The surface this binder covers is a patch of helices and loops: leucines, an isoleucine and a tyrosine, with acidic residues and arginines close by. It belongs to a DNA-binding LytR/AlgR family response regulator from Faecalicoccus acidiformans, and the sequence shown may be just one domain.

Target: MILKILILDDNKEESEKTKCLCEKILITCNIKYQIYLANSGNVYQHSLKNIDLMIMETKFDAIDGFELAKALRRRFPEIQLCFMTNDKDRTDQGYSVHALHYLYKSSQNDYLVSNLRTILYENYFIYSGFKDKRVSIYPIHYYEIYYVEYIDRHSRLHMRGRRDQNTTYSLHYWIKKLESTWFVQTYRSYIVNLLWVKQYDRKEKMITMSNGDKIPVSLMYRNHFESSYYKLKEMFAKKQGNYENTCYSFLSCCKHYFPLALDESITLAQKHNCPN

Starting binder: MLSKAELERLSRRLLEKLESIRRSGKIPTPEDIREFKSKNNIDELEFVEVIGALQKRGIDVIELMKKR

The predicted pose of the binder on its target:
């Protein structure tokens, strides 16, 4: 999966700074990405329906960034919008942007990095997904899938918070579709969402999912599963620096939704071949 | 997305409006822009297309909204 980001700012220097900041975060987290730079004169030339996240200024000389955000919401409801601006608006009109993410470029670097990381993780792990009418008439987000099971010449998506989906797609189709995500094959008939692994028992070769389902890990897949699982745990186990006080920290939200983001001590003990 | 014909028409109308205001000795205001968008039933994204078309022709809408 490739996270597609468009940065919309008439100031080229500021656009490049924002791009560099995003790249630093995304590379550190091993997230594949494509970043496009646009300005108010050329943004319409981009294929906006293919953009996952737009990071945009609020202030442009001839246009209203908030009205542009409203127009984008109406025409591209799947695109996520984040404001990034230096302007601490001093007008009496005020900025009520709680429906959108809002970042100040003038913030201290560590604070800005932490909040931007939360937004990028949210877009990568929570809002990512696909539309396929052969699977469901509604969009499917990857975080809604516990695991894929292949049974009786059908594949079943075991879903979180909605009805399970049955399709005629092969397991090979899902292996290819999910290969660049955090899903990992553990058995010839199972592909597991690592975000929903509650417990891994290496001795019994079993995974317990957050919904209580138990899934085997065969020797053929064990090394790849363990490598991917512990790499993902490391990613979520890191503490935010000086920005622990942010109201909507994605890492804090991830710990609530994803049991993988556990205490560093528990994670390290499990990684080093400790019992269950 | 505006069609090529609509974009050309709207670009001309915007330029004519802004220049007409300047010929009267006034400076175009954000309200004049809002009125233009409303009368032509275009949203902000469509307006971005219009100002982009003018910029490609070497016409800077921002300069038309400033004192000389």
């Amino acid at each position: 999966m490739i996270l597609k980001i468009l940065i919309l700012d008439d100031n080229k220097e500021e656009s490049e700074k924002t791009k560099c900041l995003c790249e630093k975060i995304l590379i550190t987290c091993n997230i594949k990405y494509q970043i496009y730079l646009a300005n108010s004169g050329n943004v319409y030339q981009h294929s906006l329906k293919n953009i996952d996240l737009m990071i945009m200024e609020t202030k442009f000389d001839a246009i209203d960034g908030f009205e542009l955000a409203k127009a984008l919401r109406r025409r591209f409801p799947e695109i996520q919008l984040c404001f990034m601006t230096n302007d601490k608006d001093r007008t009496d009109q005020g900025y009520s942007v709680h429906a959108l993410h809002y970042l100040y470029k003038s913030s201290q670097n560590d604070y800005l990095v932490s909040n931007l990381r939360t937004i990028l993780y949210e877009n990568y792990f929570i809002y990512s997904g696909f539309k396929d009418k052969r699977v469901s008439i509604y969009p499917i987000h990857y975080y809604e899938i516990y695991y894929v099971e292949y049974i009786d010449r059908h594949s079943r998506l075991h879903m979180r918070g909605r009805r399970d989906q049955n399709t005629t797609y092969s397991l090979h189709y899902w292996i290819k579709k999910l290969e660049s995500t955090w899903f990992v094959q553990t058995y010839r008939s199972y592909i597991v969402n690592l975000l929903w692994v509650k417990q891994y028992d290496r001795k019994e070769k079993m995974i317990t999912m957050s919904n209580g389902d138990k899934i085997p890990v065969s020797l053929m897949y064990r090394n790849h599963f363990e490598s991917s699982y512990y790499k993902l745990k490391e990613m979520f186990a890191k503490k935010q620096g000086n920005y622990e006080n942010t109201c909507y920290s994605f890492l804090s939200c991830c710990k609530h939704y994803f049991p993988l983001a556990l205490d560093e001590s528990i994670t390290l003990a499990q990684k080093h071949n400790c019992p269950n | 997305m505006l069609s090529k014909a609509e974009l050309e028409r709207l670009s001309r109308r915007l330029l004519e409006k802004l220049e007409s205001i300047r010929r009267s000795g006034k400076i175009p205001t954000p309200e004049d822009i809002r009125e233009f968008k409303s009368k032509n039933n275009i949203d902000e994204l469509e307006f971005v297309e219009v100002i982009g078309a003018l910029q490609k022709r070497g016409i800077d809408v921002i300069e038309l909204m400033k004192k000389r």

The binder is a 68-residue helical miniprotein that meets the target mainly through its third helix. Every structure and outcome here is computed, with each mutation's effect inferred from a predicted interface rather than measured. Each mutant is built on, and compared with, the working design, meaning the best so far. Mutations are always in the binder.

What do Glu44→Gln and Ile62→Val do together? The binder's Glu44 lies against target Ile63, Asp64, Glu67 and Leu68 and hydrogen bonds to Asp64's backbone, while its Ile62 rests on target Asp61. The mutant is expected to be a weaker binder. It cannot be placed reliably on the target, so there are no new contacts to read, and either mutation could be responsible.

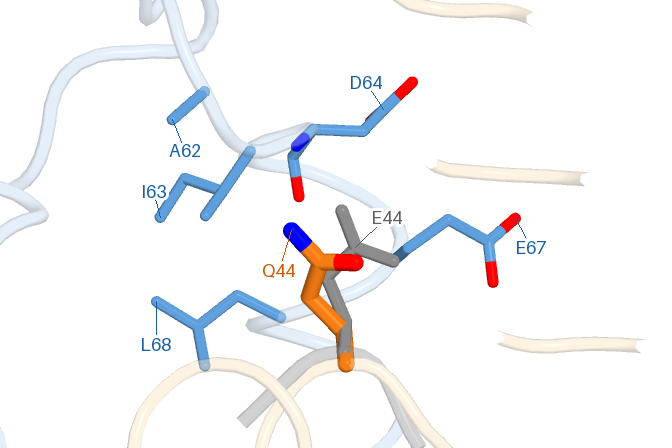
Glu44→Gln beside target Ile63, Asp64, Glu67 and Leu68, with the old side chain gray, the new one orange and the target's residues blue. In every panel, a dashed line is a polar contact in that particular model; the text follows the consensus of the predictions, so the two can differ.

What about Glu44→Gln alone? This keeps the shape of the side chain that bonds to target Asp64 but removes its charge. Again the mutant comes out behind in the prediction, with no dependable placement. Glutamate's carboxylate seems to matter, perhaps as a hydrogen bond acceptor, even with acidic target residues around it.

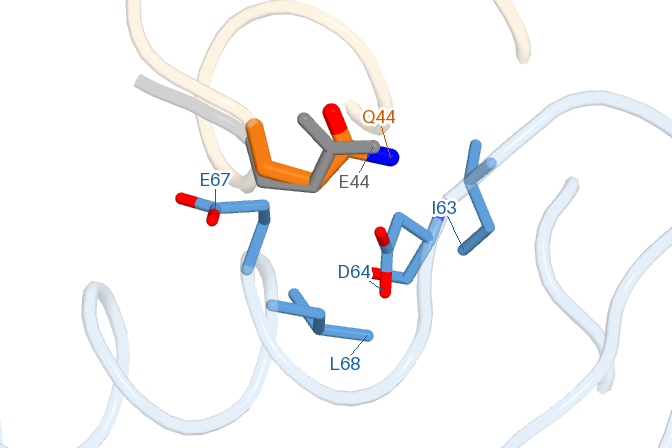
Glu44→Gln with target Ile63, Asp64, Glu67 and Leu68.

How does Glu44→Lys fare with Ile51→Leu? The first reverses the charge beside target Asp64 and Glu67, and the second reshapes a residue that only grazes target Ala62 and Ile63. A much weaker binder is expected, and its position is uncertain. Simple charge matching would recommend lysine, but this pair gives that idea no support.

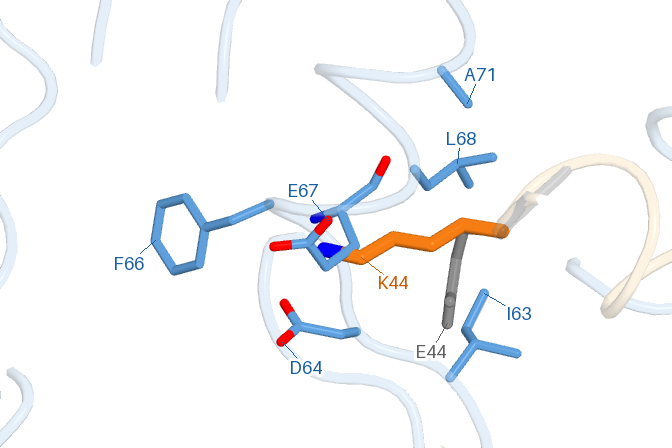
Glu44→Lys, overlaid on the working design's pose, near target Ile63, Asp64, Glu67 and Leu68.

What happens with Glu44→Leu and Val61→Arg? The binder's Glu44 has greasy neighbors in target Ile63 and Leu68, and its Val61 brushes target Ala62. This mutant falls far behind in the prediction, without a trustworthy binding arrangement. Leucine's side chain cannot hydrogen bond, which may be part of the cost, though the bulky arginine could contribute.

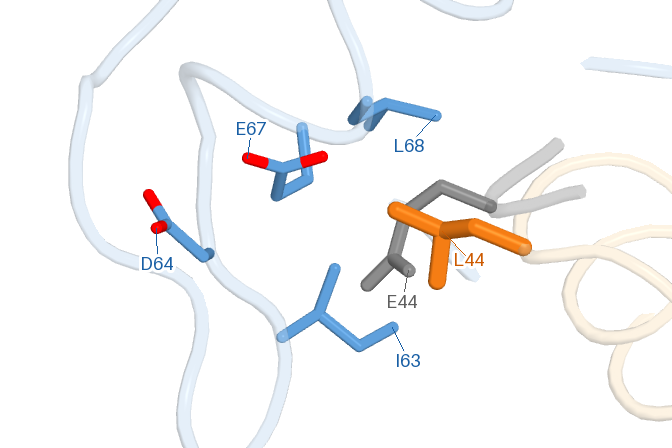
Glu44→Leu among target Ile63, Asp64, Glu67 and Leu68.

Do Asn41→Gly and Ile62→Leu change anything? The binder's Asn41 is in a loop with no lasting target contact, and its Ile62 leans on target Asp61. The prediction comes out about level, so the working design stays. Gly41 remains out of contact, while Leu62 skims target Asp10, Ser40, Asp61 and Ala62, apparently trading a firm contact for lighter ones.

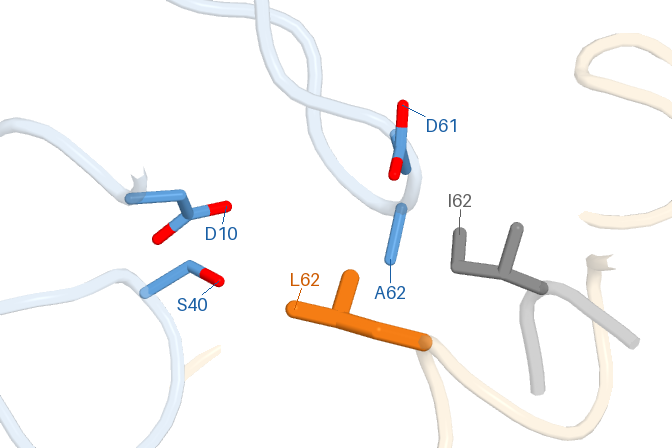
Ile62→Leu near target Asp10, Ser40, Asp61 and Ala62.

What does Ile33→Met do? Ile33, in the binder's second helix, just reaches target Ala62. The mutant is expected to be a stronger binder and becomes the working design. Met33 touches Ala62 just as lightly, but the binder's Met65 now settles against target Asp61. The flexible methionine may let the helices adjust, although its own contacts don't explain the gain.

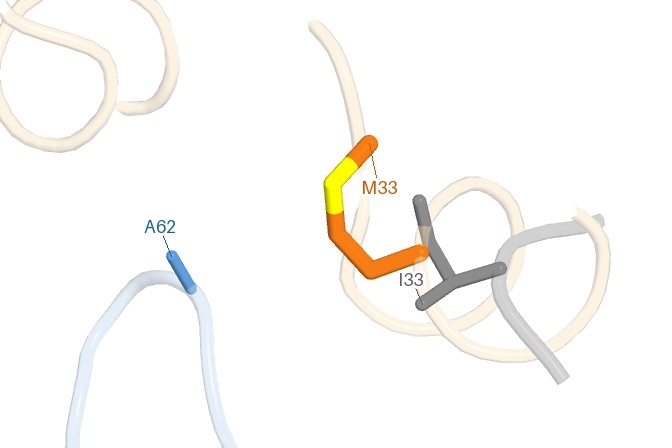
Ile33→Met next to target Ala62.

How do Ile51→Met and Ile62→Leu combine? The binder's Ile51 now grazes target Ser40, Gly41, Ala62 and Ile63, and its Ile62 still meets target Asp61. The pair comes out ahead in the prediction, and both mutations are kept. Met51 lies firmly against target Ser40 and Ala62, and Leu62 against target Asn39. Elsewhere, the binder's Met1 reaches target Tyr44 and Arg75, and its Lys37 hydrogen bonds to the backbone of target Ala62. Methionine's reach plausibly closes a gap, but neither mutation is tested alone.

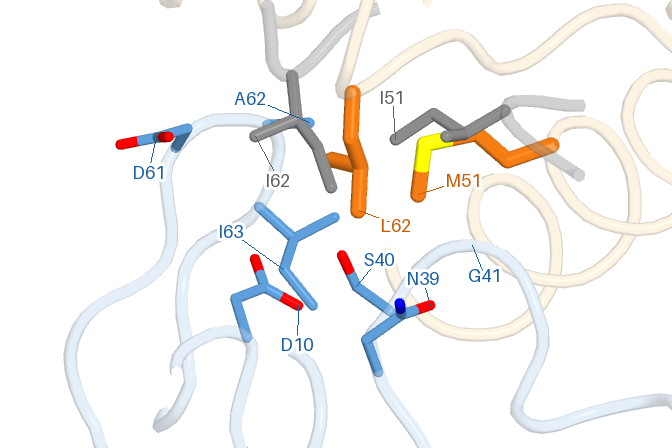
Ile51→Met and Ile62→Leu with target Asn39, Ser40, Asp61 and Ala62.

What follows from Lys37→Tyr with Glu44→Leu? Both original residues hydrogen bond to the target's backbone, Lys37 at Ala62 and Glu44 at Asp64. The mutant is expected to bind much more weakly. Tyr37 bonds to target Glu67 instead, and Leu44 keeps contact with target Ile63, Glu67 and Leu68 but loses Asp64. The salt bridge from binder Asp43 to target Arg74 also disappears, as does packing by binder Phe47 on target Ala62 and binder Val48 on target Ile63. Such scattered losses suggest that the whole helix sits less well.

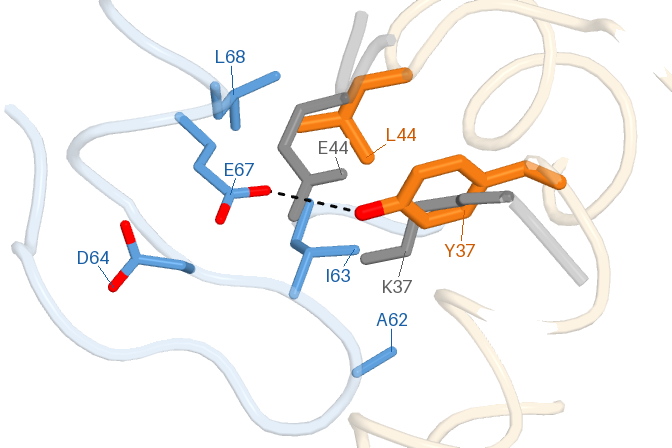
Lys37→Tyr and Glu44→Leu beside target Ala62, Ile63, Asp64, Glu67 and Leu68.

Where do Phe47→Leu and Glu49→Lys lead? The binder's Phe47 covers target Ala62 and Ile63, and its Glu49 lies along target Tyr44. In the prediction, this mutant comes out behind. Lys49 still meets the tyrosine, but Leu47 holds only Ile63, and binder Lys37 loses its bond to target Ala62. The smaller side chain, the reversed charge or both could account for the drop.

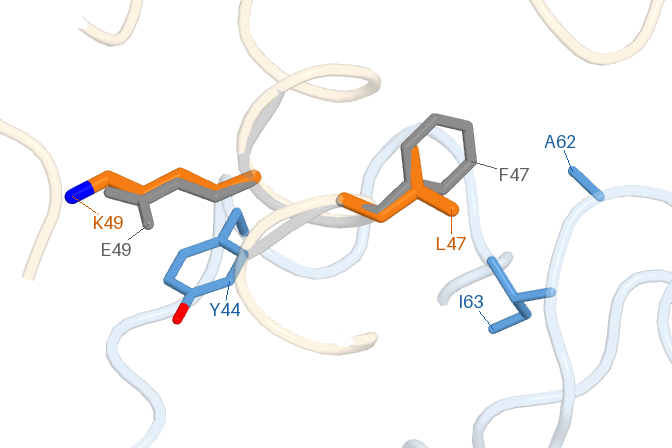
Phe47→Leu and Glu49→Lys with target Tyr44, Ala62 and Ile63.

What is the effect of Lys37→Met with Gln55→Asn? The binder's Lys37 bonds to the backbone of target Ala62, while its Gln55 touches target Asn42 and bonds to that residue's backbone. A stronger binder is expected, and both mutations join the working design. Met37 nestles against target Ile63, and the shorter Asn55 bonds to the backbone of target Gly41. The new hydrophobic contact and the relocated bond may each help.

There are losses too. Binder Phe47 leaves target Ala62, and binder Val48 swaps target Ile63 for Ser40. Binder Glu44 gives up its bond to target Asp64 and sits close to the like charge of target Glu67, so that bond is evidently dispensable here.

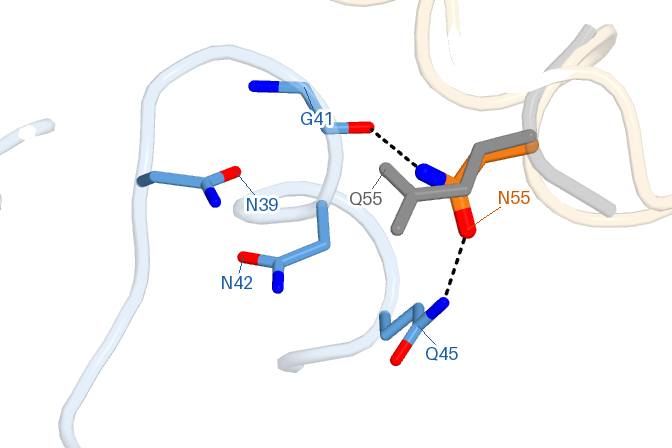
Gln55→Asn near target Asn39, Gly41 and Asn42.

How does Leu45→Met compare? The binder's Leu45 fills a hollow lined by target Tyr44, Leu68, Ala71, Leu72, Arg75 and Phe76. The mutant is expected to be a weaker binder. Met45 keeps the helical part of that lining near Leu68 but loses both aromatics, Tyr44 and Phe76. Leucine's branched tip probably fills the space better than an unbranched chain.

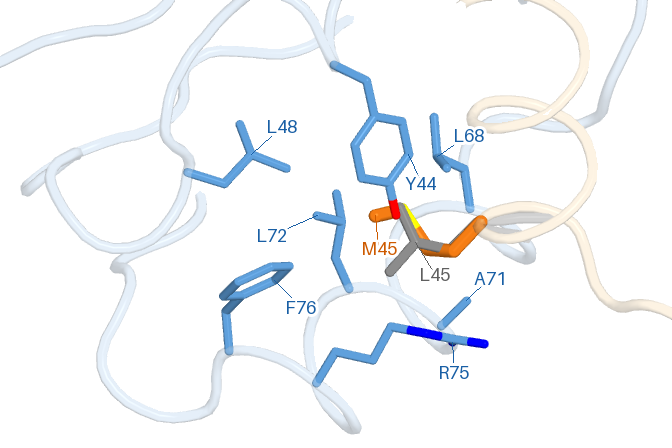
Leu45→Met among target Tyr44, Leu68, Ala71, Leu72, Arg75 and Phe76.

What comes of Glu44→Leu with Val48→Thr? The binder's Glu44 rests on target Ile63, Glu67 and Leu68, and its Val48 on target Ser40 and Tyr44. The prediction puts this mutant far behind and cannot settle its position. Removing the like charge beside Glu67 is not enough, and threonine may add a penalty by burying a hydroxyl.

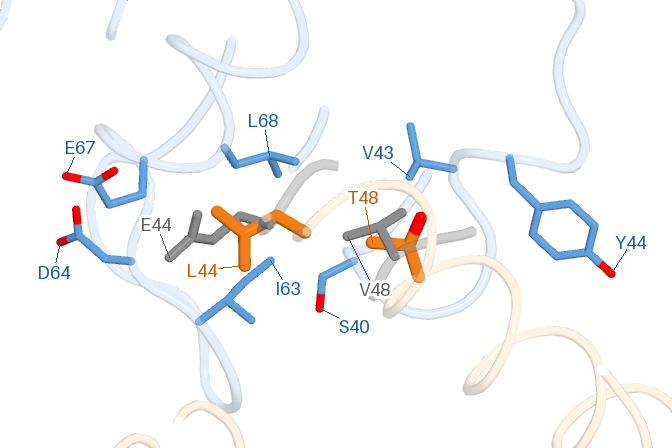
Glu44→Leu and Val48→Thr with target Ser40, Tyr44, Ile63, Glu67 and Leu68.

What happens with Asp43→Glu and Glu49→Arg? The binder's Asp43 forms the salt bridge to target Arg74, and its Glu49 flanks target Tyr44. Expected binding is much weaker. Glu43 keeps the bridge and Arg49 keeps the tyrosine contact, but Arg49 brings a positive charge close to target Arg75. Binder Leu45 also loses target Phe76, and binder Asn55 its bond to target Gly41. Repulsion is a plausible cause, consistent with the earlier Lys49 mutant, though neither change at position 49 is isolated.

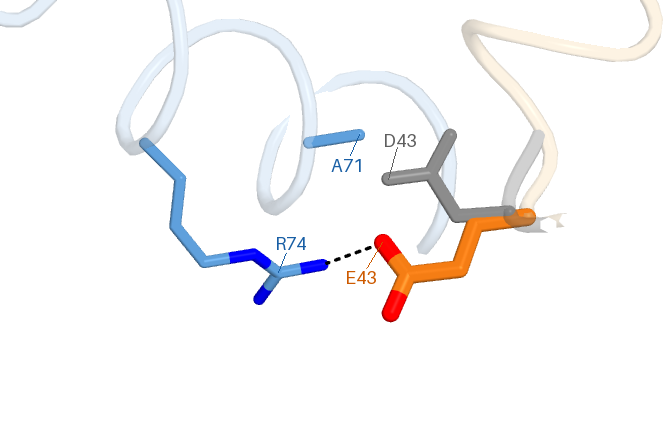
Asp43→Glu beside target Ala71 and Arg74.

How does Glu44→Gln do alongside Leu62→Ala? The binder's Glu44 sits by target Ile63, Glu67 and Leu68, and its Leu62 touches target Asn39. The mutant comes out far behind in the prediction. Gln44 restores the backbone bond to target Asp64, while Ala62 merely brushes target Asp61. Binder Phe47 and Val48 return to their earlier partners, and binder Met37 loses target Ile63. Shortening residue 62 may contribute, but regaining the bond clearly does not rescue this mutant.

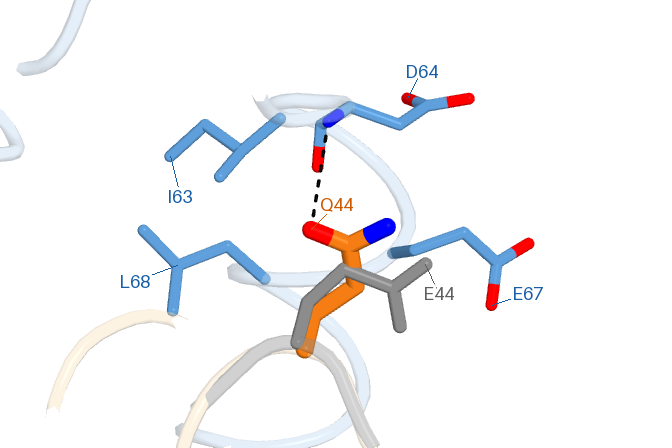
Glu44→Gln with target Ile63, Asp64, Glu67 and Leu68.

What does Lys17→Phe do? Lys17, in the binder's first helix, has no persistent contact with the target. The mutant is expected to bind about as well as the working design, which is retained. Phe17 finds no steady partner either, so the ring presumably has nothing to add.

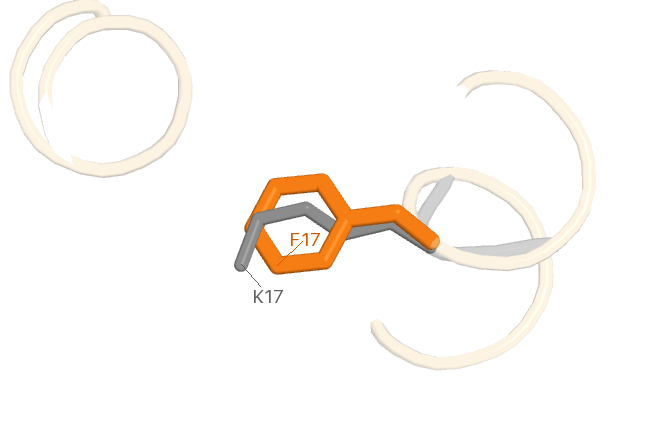
Lys17→Phe, with no target residue near enough to draw.

What about Leu45→Tyr with Met65→Ser? The binder's Leu45 occupies the hollow by target Leu68 and Leu72, and its Met65 now rests on target Ala62. A much weaker binder is expected. Tyr45 retains only target Leu72, Arg75 and Phe76, and Ser65 loses contact. Target Tyr44 also changes partners, leaving binder Val48 and Glu49 for Lys56 and the backbone of Gly52. The ring may be too bulky for the hollow, though losing the methionine could matter too.

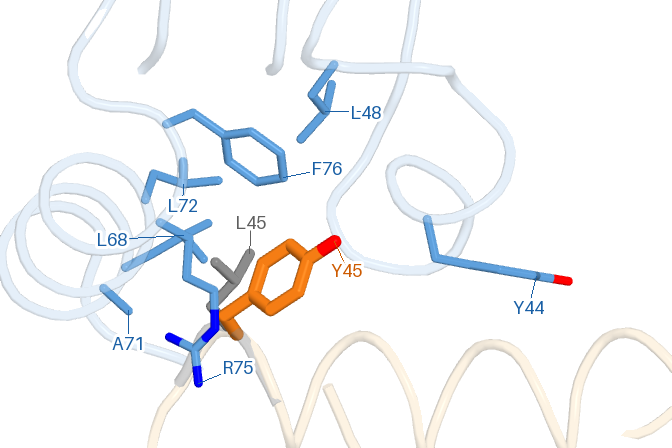
Leu45→Tyr among target Tyr44, Leu68, Leu72, Arg75 and Phe76.

How do Phe47→Tyr and Met51→Ser fare? The binder's Phe47 lies on target Ile63, and its Met51 on target Ser40 and Gly41. This pair lands far behind in the prediction. Tyr47 adds target Ala62 and binder Leu62 gains target Asp10, but Ser51 scarcely reaches Ser40 and Gly41. The lost methionine packing is a likely cost, although the new tyrosine hydroxyl cannot be excluded.

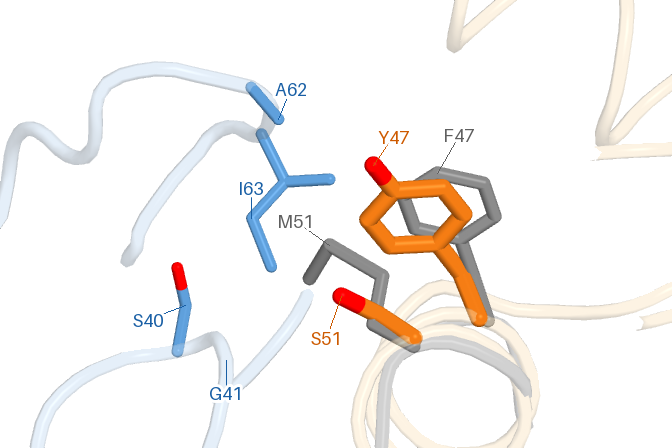
Phe47→Tyr and Met51→Ser with target Ser40, Gly41, Ala62 and Ile63.

The best design overall carries Ile33→Met, Lys37→Met, Ile51→Met, Gln55→Asn and Ile62→Leu. It is expected to be a much stronger binder than the starting design, and its interface is predicted with confidence.

Final binder: MLSKAELERLSRRLLEKLESIRRSGKIPTPEDMREFMSKNNIDELEFVEVMGALNKRGIDVLELMKKR

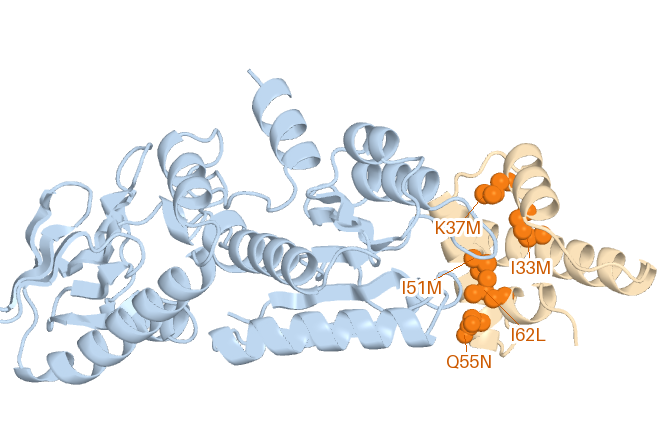
The final complex, with the target pale blue, the binder pale orange and side chains that differ from the start as orange spheres.

The predictions favor a binder anchored by its third helix. Position 45 does best with leucine, filling the hollow between target Tyr44, Leu68, Leu72 and Phe76. Position 44 does best with glutamate: every mutant that replaces it falls behind, although the contacts never fully explain why. Binder Phe47 and Val48 supply hydrophobic contact with target Ile63 and Tyr44 respectively, and binder Asp43 pairs with target Arg74.

Around that core, the predictions favor flexible hydrophobic side chains reaching toward the target's loops: methionine at binder positions 33, 37, 51 and 65, and leucine at 62, with Asn55 bonding to the backbone of target Gly41. Of these, only Met33 is tested alone. They disfavor reshaping Leu45 and, on the evidence of paired mutations, putting a positive charge at binder position 49 near target Arg75 or shrinking binder residues 51, 62 and 65.